A binder at this site on YukD, a ubiquitin-like protein from Bacillales, has to meet two kinds of chemistry at once. A helix and the strand beside it offer greasy side chains interspersed with charged and polar ones, while the strand also exposes backbone groups for hydrogen bonding.

The binder here is a nanobody. All structures and binding outcomes below are computed predictions, not measurements.

Target sequence: MYIEVTVDLSHYDAEEFDLRLSDFHSIKKMIDIAWQARSISERQREGHWVRVVNKQTAFPGYLTLAECGITTGDRLEIL

Starting nanobody: EVQLVESGGGLVQPGGSLRLSCTASGMSFRVIEIGWYRQAPGNQRELAATIFGGSSITYADSVKGRFTISRDKNTVYLQMNSLKPEDTAVYYCHLEELSSPYDIENYWGQGTQVTVSS

The two are predicted to dock like this:
Amino acid sequence: MYIEVTVDLSHYDAEEFDLRLSDFHSIKKMIDIAWQARSISERQREGHWVRVVNKQTAFPGYLTLAECGITTGDRLEIL
Amino acid sequence: EVQLVESGGGLVQPGGSLRLSCTASGMSFRVIEIGWYRQAPGNQRELAATIFGGSSITYADSVKGRFTISRDKNTVYLQMNSLKPEDTAVYYCHLEELSSPYDIENYWGQGTQVTVSS
């Protein structure tokens, strides 16, 4: 299922953006997309964790967006 | 509209080799990933091998050292060596386009059956 999320890159000094993608993707894949979209040169942190800001929950990169219940309107802070 | 044309599947004995190919056409935006996923009966579709961002290659642990992904422009190949019965699956070509503003669209081929049986 396609979802639309806000990707918060403040820990990497990059501008946030809205991203539409399939929820079958892993969190790690979503982070990789963010790196490409913003040309981030800094290394991703171990575990590839994301905080779902509006739900106060964090998930590691190996889980899919669907497994985490991440859906349209969620704000994802890349840690 | 993106079209993916796969070929190269078939029946092979354990220890054998197959080479899959997929030719992509109809792209309107940047191709951010191209590669292969597979689905065995009763299982979910899983990554087998992908090229992300033009040069970043990822393999499933179960195929490392046996499978090699390569790309020539809009054609992607999967060289599958030392095939095992566990590799039996439908193999799907997969492509992702990144459009503006940041929208990821996934495209799938029709799938090609690979059967490894003695």

Residues are numbered sequentially along each chain, not by an antibody scheme. Every edit is made to the nanobody's current lead, which at first is the starting sequence.

## Design 1

Q: Any binding penalty from F52H + D103E?

A: Yes, a large predicted penalty. In the current lead, Phe52 of CDR2 lies across target helix residues Lys29, Asp32, Ile33 and Gln36, and Asp103 of CDR3 forms a salt bridge with target Arg20. The variant has no reliable docked structure. A smaller, more polar ring may cover the helix poorly, but the two edits cannot be separated.

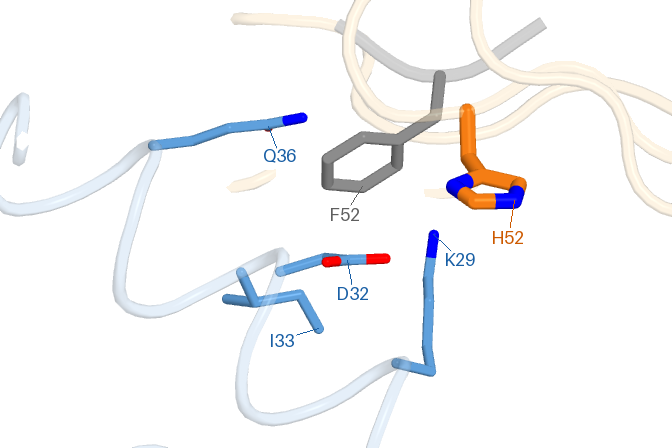
F52H beside target Lys29, Asp32, Ile33 and Gln36, with the old side chain gray, the new one orange and target residues blue. Throughout, dashed lines are the polar contacts of just the one model drawn; the text counts only contacts that most of the models share.

## Design 2

Q: What is the expected binding outcome of I104V relative to the current lead?

A: Likely improved, so it becomes the current lead. Like isoleucine, this CDR3 valine pairs its backbone with target Arg20 and nestles against target Leu21 and Ile33. Binder Leu98 now reaches target Ala37, and binder Ile32 shifts from target Gln36 to Ile33. Removing one carbon may let the loops settle closer.

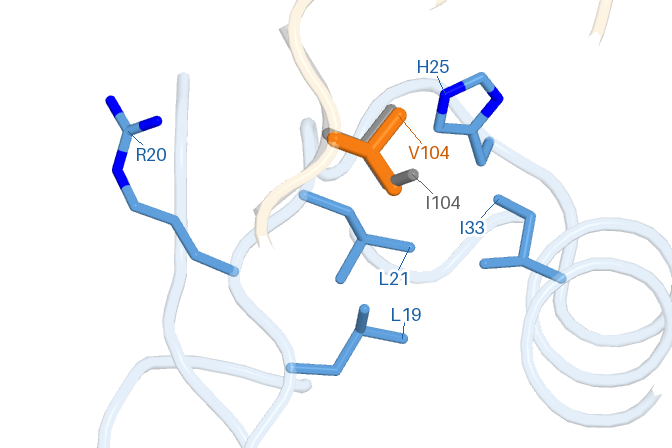
I104V with target Arg20, Leu21 and Ile33.

## Design 3

Q: Does the L98F + Y102A variant improve binding?

A: No, a large regression is predicted. In CDR3, Phe98 adds target Ile33 to leucine's contact with Ala37. Tyr102 rests on target Phe17 and Ala37 and hydrogen-bonds to Ala37 and Arg38, whereas alanine keeps only the backbone pairing with Arg20. Losing that ring is a plausible cause, though Phe98 may contribute.

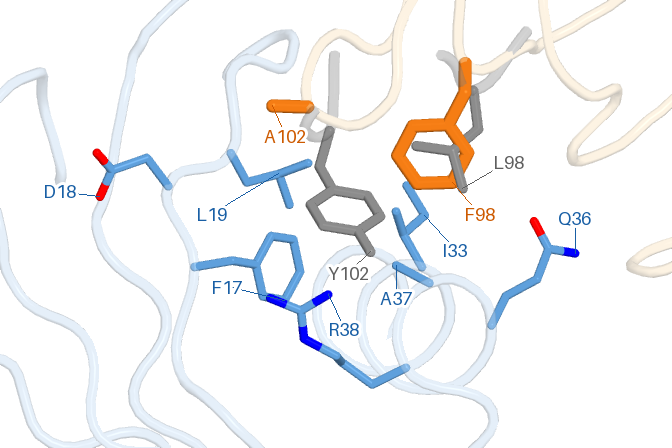
L98F + Y102A with target Phe17, Ile33, Ala37 and Arg38.

## Design 4

Q: Is there a binding penalty from G53R + L98F?

A: Yes, a severe one in the prediction. Gly53 in CDR2 only grazes target Gln36, and Leu98 touches target Ala37. Both replacements add bulk near the helix, and no dependable binding arrangement emerges. Crowding is possible, but neither edit is tested alone.

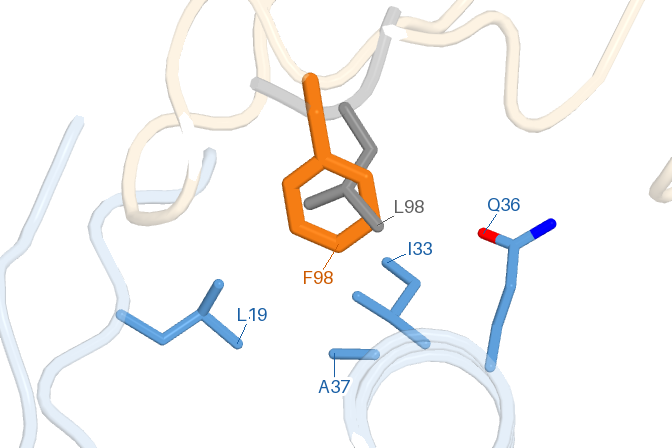
L98F with target Ile33, Gln36 and Ala37.

## Design 5

Q: How is R30M expected to bind relative to the current lead?

A: Likely much more weakly. Arg30 in CDR1 hydrogen-bonds to the backbone of target Gln36, which methionine's side chain cannot do. The variant's placement on the target becomes uncertain, a bigger effect than one lost bond readily explains.

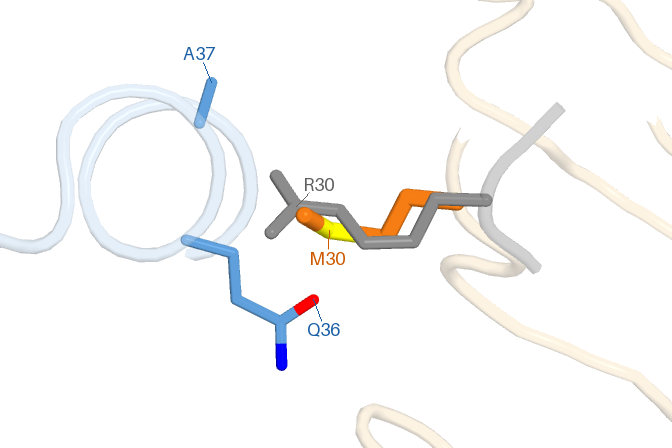
R30M with target Gln36 and Ala37.

## Design 6

Q: Does E96Y represent an improvement in binding?

A: No, a large computed regression. Glu96 in CDR3 makes a salt bridge with target Lys29 and a hydrogen bond with His25. With tyrosine, no convincing complex is found. A bulky, neutral ring probably suits this spot beside a positive charge poorly.

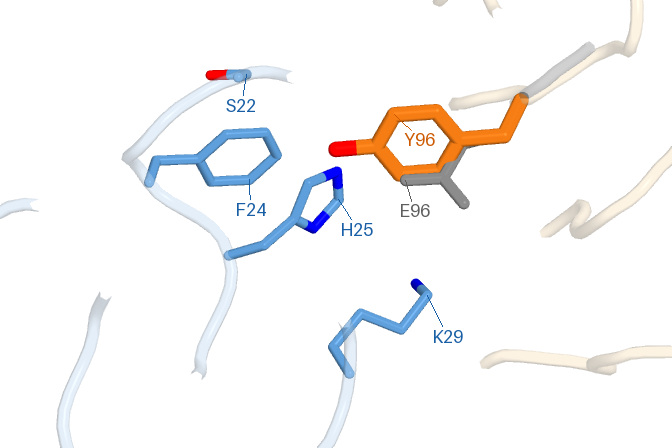
E96Y, laid onto the earlier design's pose, with target His25 and Lys29.

## Design 7

Q: Any binding penalty from P101N + N106D?

A: None; the prediction is a bonus, and both CDR3 edits join the current lead. Pro101 has no consistent target contact, while Asn101 brushes target Asp18. Asp106 keeps asparagine's backbone hydrogen bond to target Tyr2 and adds packing against Phe24. That contact or a more flexible loop could account for the gain.

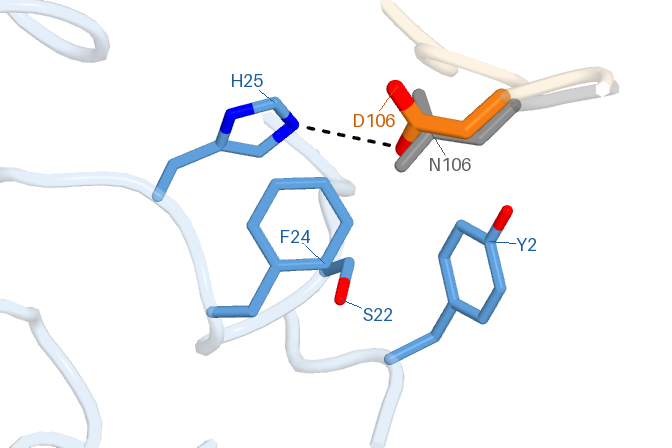
N106D with target Tyr2, Phe24 and His25.

## Design 8

Q: What binding outcome is expected for F52V relative to the current lead?

A: Likely greatly impaired. Phenylalanine covers target Lys29, Asp32, Ile33 and Gln36, but valine only skims Gln36. Binder Arg30 also loses a hydrogen bond to that glutamine. Being hydrophobic seems insufficient here without the size to span the helix face.

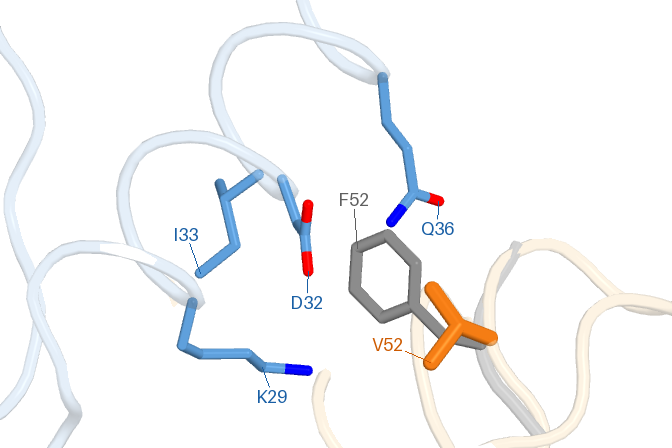
F52V with target Lys29, Asp32, Ile33 and Gln36.

## Design 9

Q: Is the E33W + N101Q variant an improvement in binding?

A: No, it is predicted to be far worse. Glu33 in CDR1 forms a salt bridge with target Lys29, whereas tryptophan merely leans on the lysine. Gln101, like asparagine, hardly reaches target Asp18. The lost charge pair is the likelier cause, although it is not isolated.

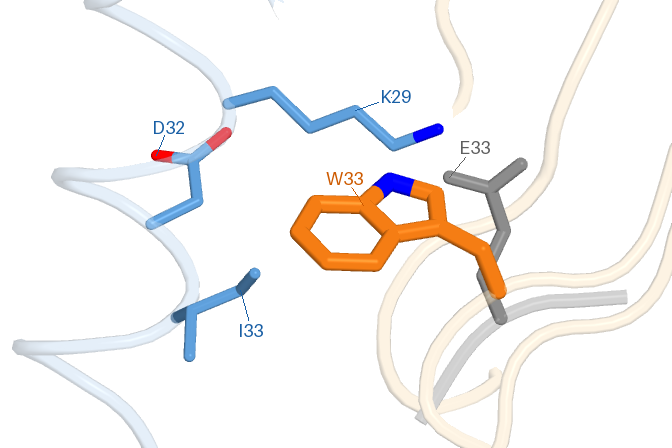
E33W with target Lys29, Asp32 and Ile33.

## Design 10

Q: Does R30V + I32Y carry a binding penalty?

A: Yes, a heavy predicted penalty. In CDR1, Val30 gives up both of arginine's hydrogen bonds to target Gln36. Tyr32 keeps isoleucine's contact with target Ile33 and adds Gln36. Together with R30M, this suggests that arginine's long, polar reach matters, though the tyrosine's effect is unknown.

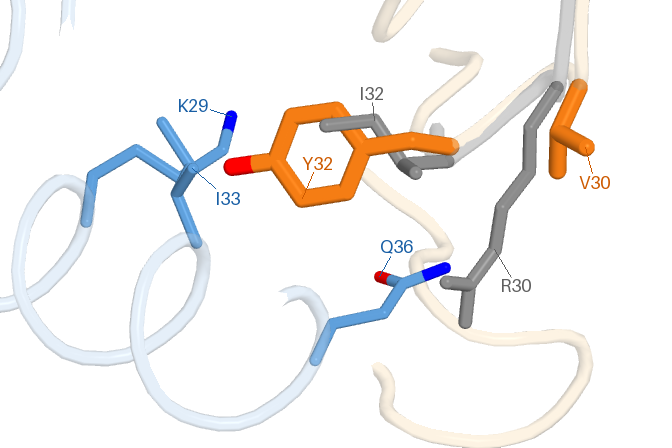
R30V + I32Y with target Ile33 and Gln36.

## Design 11

Q: What is the expected binding outcome of L98P + Y102W against the current lead?

A: Likely impaired. Pro98 loses leucine's contact with target Ala37. Trp102 keeps target Phe17, Ala37 and the Arg20 backbone pairing, but trades Leu19 and the Arg38 hydrogen bond for Ile33 and Gln36. Binder Val104 also leaves target Leu21. Either the larger ring or the rigid proline may displace CDR3.

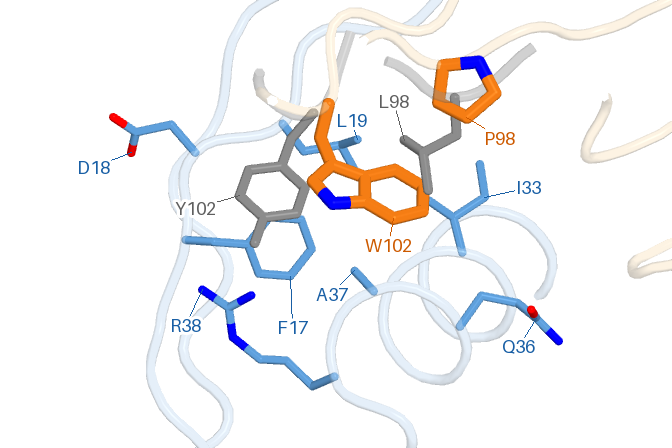
L98P + Y102W with target Phe17, Leu19, Ala37 and Arg38.

## Design 12

Q: Does the E33Y + Y102Q variant improve binding?

A: No, a large regression is expected. The edits remove the acid facing target Lys29 and the ring lying on target Phe17, Leu19 and Ala37. No trustworthy docked structure results. Either loss could be responsible, and both echo earlier designs.

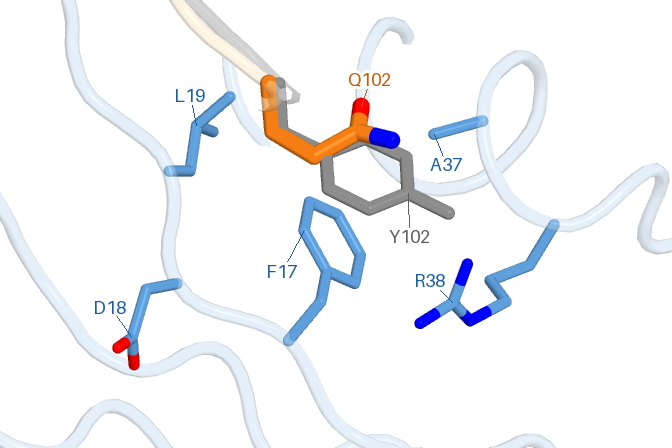
Y102Q with target Phe17, Leu19, Ala37 and Arg38.

## Design 13

Q: Any binding penalty from I32L?

A: None is predicted, and no bonus either, so the current lead stands. Leucine keeps the contact with target Ile33 and adds Gln36, while binder Arg30 loses one hydrogen bond to Gln36. This CDR1 position appears to accept either aliphatic shape.

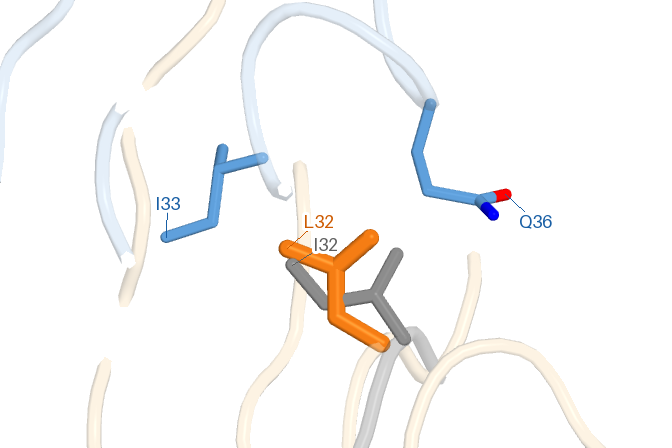
I32L with target Ile33 and Gln36.

## Design 14

Q: How is V104Y + E105L expected to bind relative to the current lead?

A: Likely far more weakly. Tyr104 keeps valine's contacts and extends to target His25 and Lys29, while binder Glu96 loses its bond to His25 and binder Ile32 and Phe52 lose target Ile33. Next door in CDR3, Leu105 forfeits glutamate's salt bridge with target Arg20 and hydrogen bond with Tyr2. Crowding and lost polar contacts may both contribute.

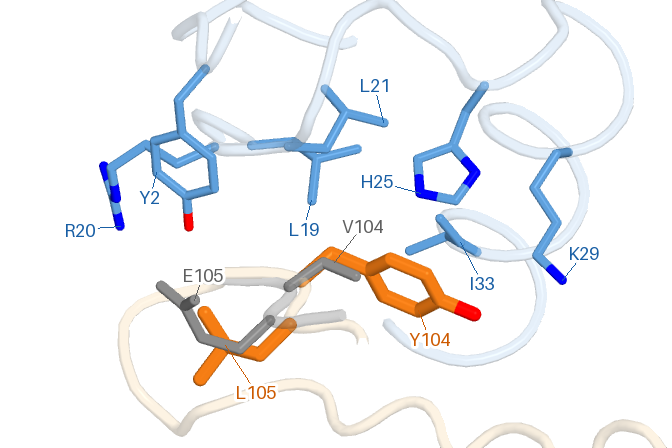
V104Y + E105L with target Tyr2, Arg20, His25 and Lys29.

## Design 15

Q: Does the Y102F + D106Y variant represent an improvement in binding?

A: Yes, a predicted improvement, and both edits enter the current lead. Phe102 keeps tyrosine's packing and rests against target Arg38 instead of hydrogen-bonding to it. Tyr106 gives up aspartate's Tyr2 backbone bond and Phe24 contact, but packs against target Tyr2, Ser22 and His25 and hydrogen-bonds to the last two.

Target Arg20 exchanges its salt bridge with binder Glu105 for one with Asp103, and gains a backbone bond with binder Asn101. The broader contact at position 106 may explain the gain, but neither edit is isolated.

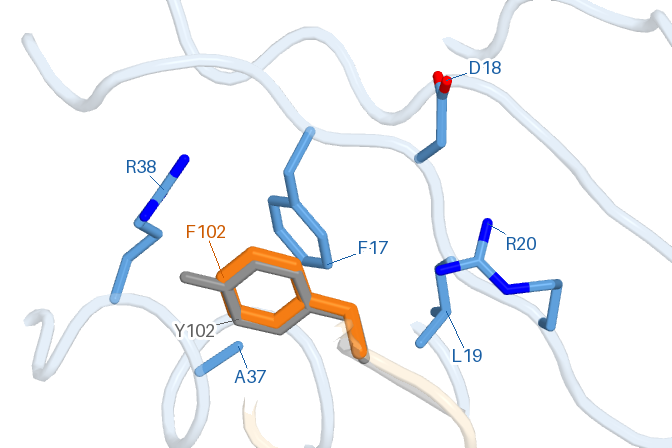
Y102F with target Phe17, Leu19, Ala37 and Arg38.

## Design 16

Q: Is there a binding penalty from D103E + V104N?

A: Yes, the prediction shows a penalty. The longer Glu103 still touches target Arg20 but loses the salt bridge. Asn104 gains a hydrogen bond to target His25 and loses valine's backbone bond to Tyr2. It also puts a polar amide against target Leu21 and Ile33, which is probably unfavorable, though either edit could be at fault.

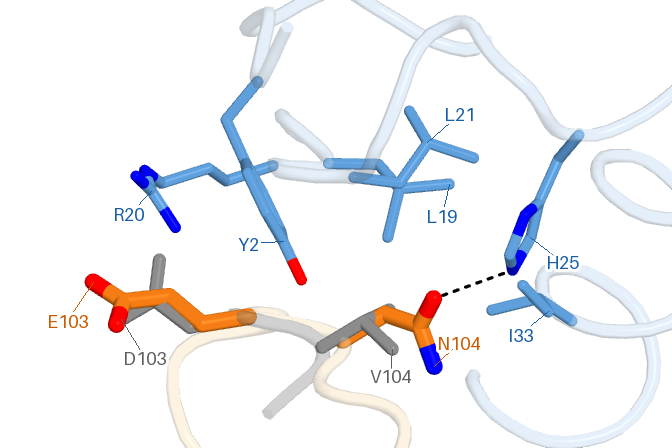
D103E + V104N with target Arg20, Leu21, His25 and Ile33.

## Design 17

Q: What is the expected binding outcome of F52L relative to the current lead?

A: Likely impaired. Leucine retains target Lys29 and Asp32 but loses phenylalanine's contacts with Ile33 and Gln36. Binder Leu98 picks up target Ile33, apparently without compensating. As with valine, a smaller side chain seems to leave too much helix uncovered.

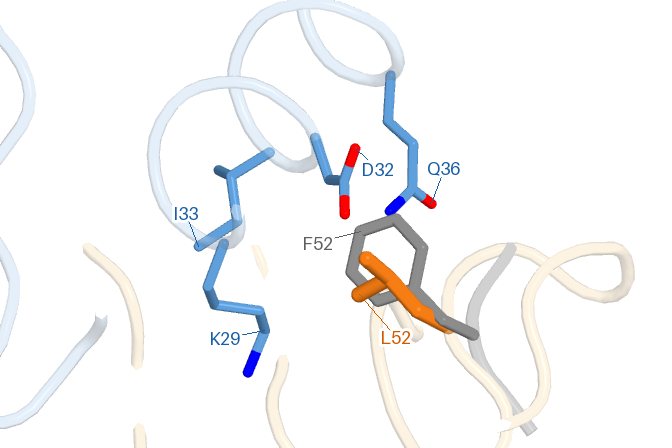
F52L with target Lys29, Asp32, Ile33 and Gln36.

## What the predictions favor

The best overall is design 15, which differs from the start by P101N + Y102F + I104V + N106Y. It is predicted to bind far better than the starting nanobody, with a confidently modelled interface.

Final nanobody: EVQLVESGGGLVQPGGSLRLSCTASGMSFRVIEIGWYRQAPGNQRELAATIFGGSSITYADSVKGRFTISRDKNTVYLQMNSLKPEDTAVYYCHLEELSSNFDVEYYWGQGTQVTVSS

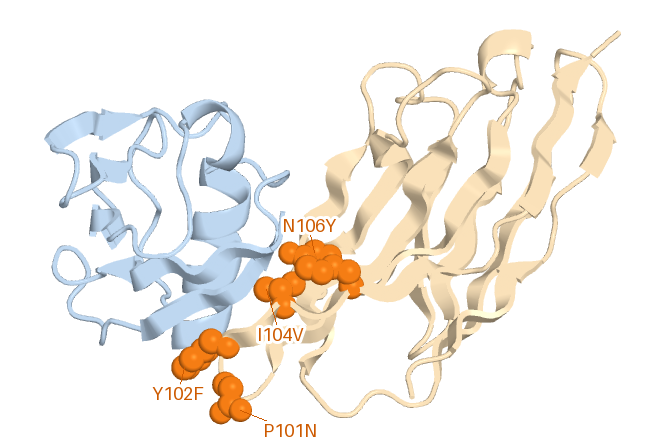
The final complex, with the target pale blue, the binder pale orange and side chains that differ from the start as orange spheres.

Along the target's strand, the predictions favor a CDR3 that pairs its backbone with Arg20 through binder positions 102 and 104. Position 102 suits phenylalanine or tyrosine over target Phe17, Leu19 and Ala37, and position 104 suits a compact valine against target Leu21 and Ile33. Binder Asp103 meets the charge of target Arg20, while binder Tyr106 offers both a ring and hydrogen bonds near target Ser22 and His25.

On the helix, they favor binder Phe52 spanning the face, acids at binder positions 33 and 96 flanking target Lys29, and binder Arg30 reaching target Gln36. Binder position 32 takes isoleucine or leucine.

They argue against shrinking Phe52, replacing Arg30 with a hydrophobic residue or swapping Glu96 for a neutral ring. With less certainty, because the edits come in pairs, they also discourage aromatics at binder position 33, added bulk at 53 or 98, loss of the ring at 102, and a large or polar side chain at 104.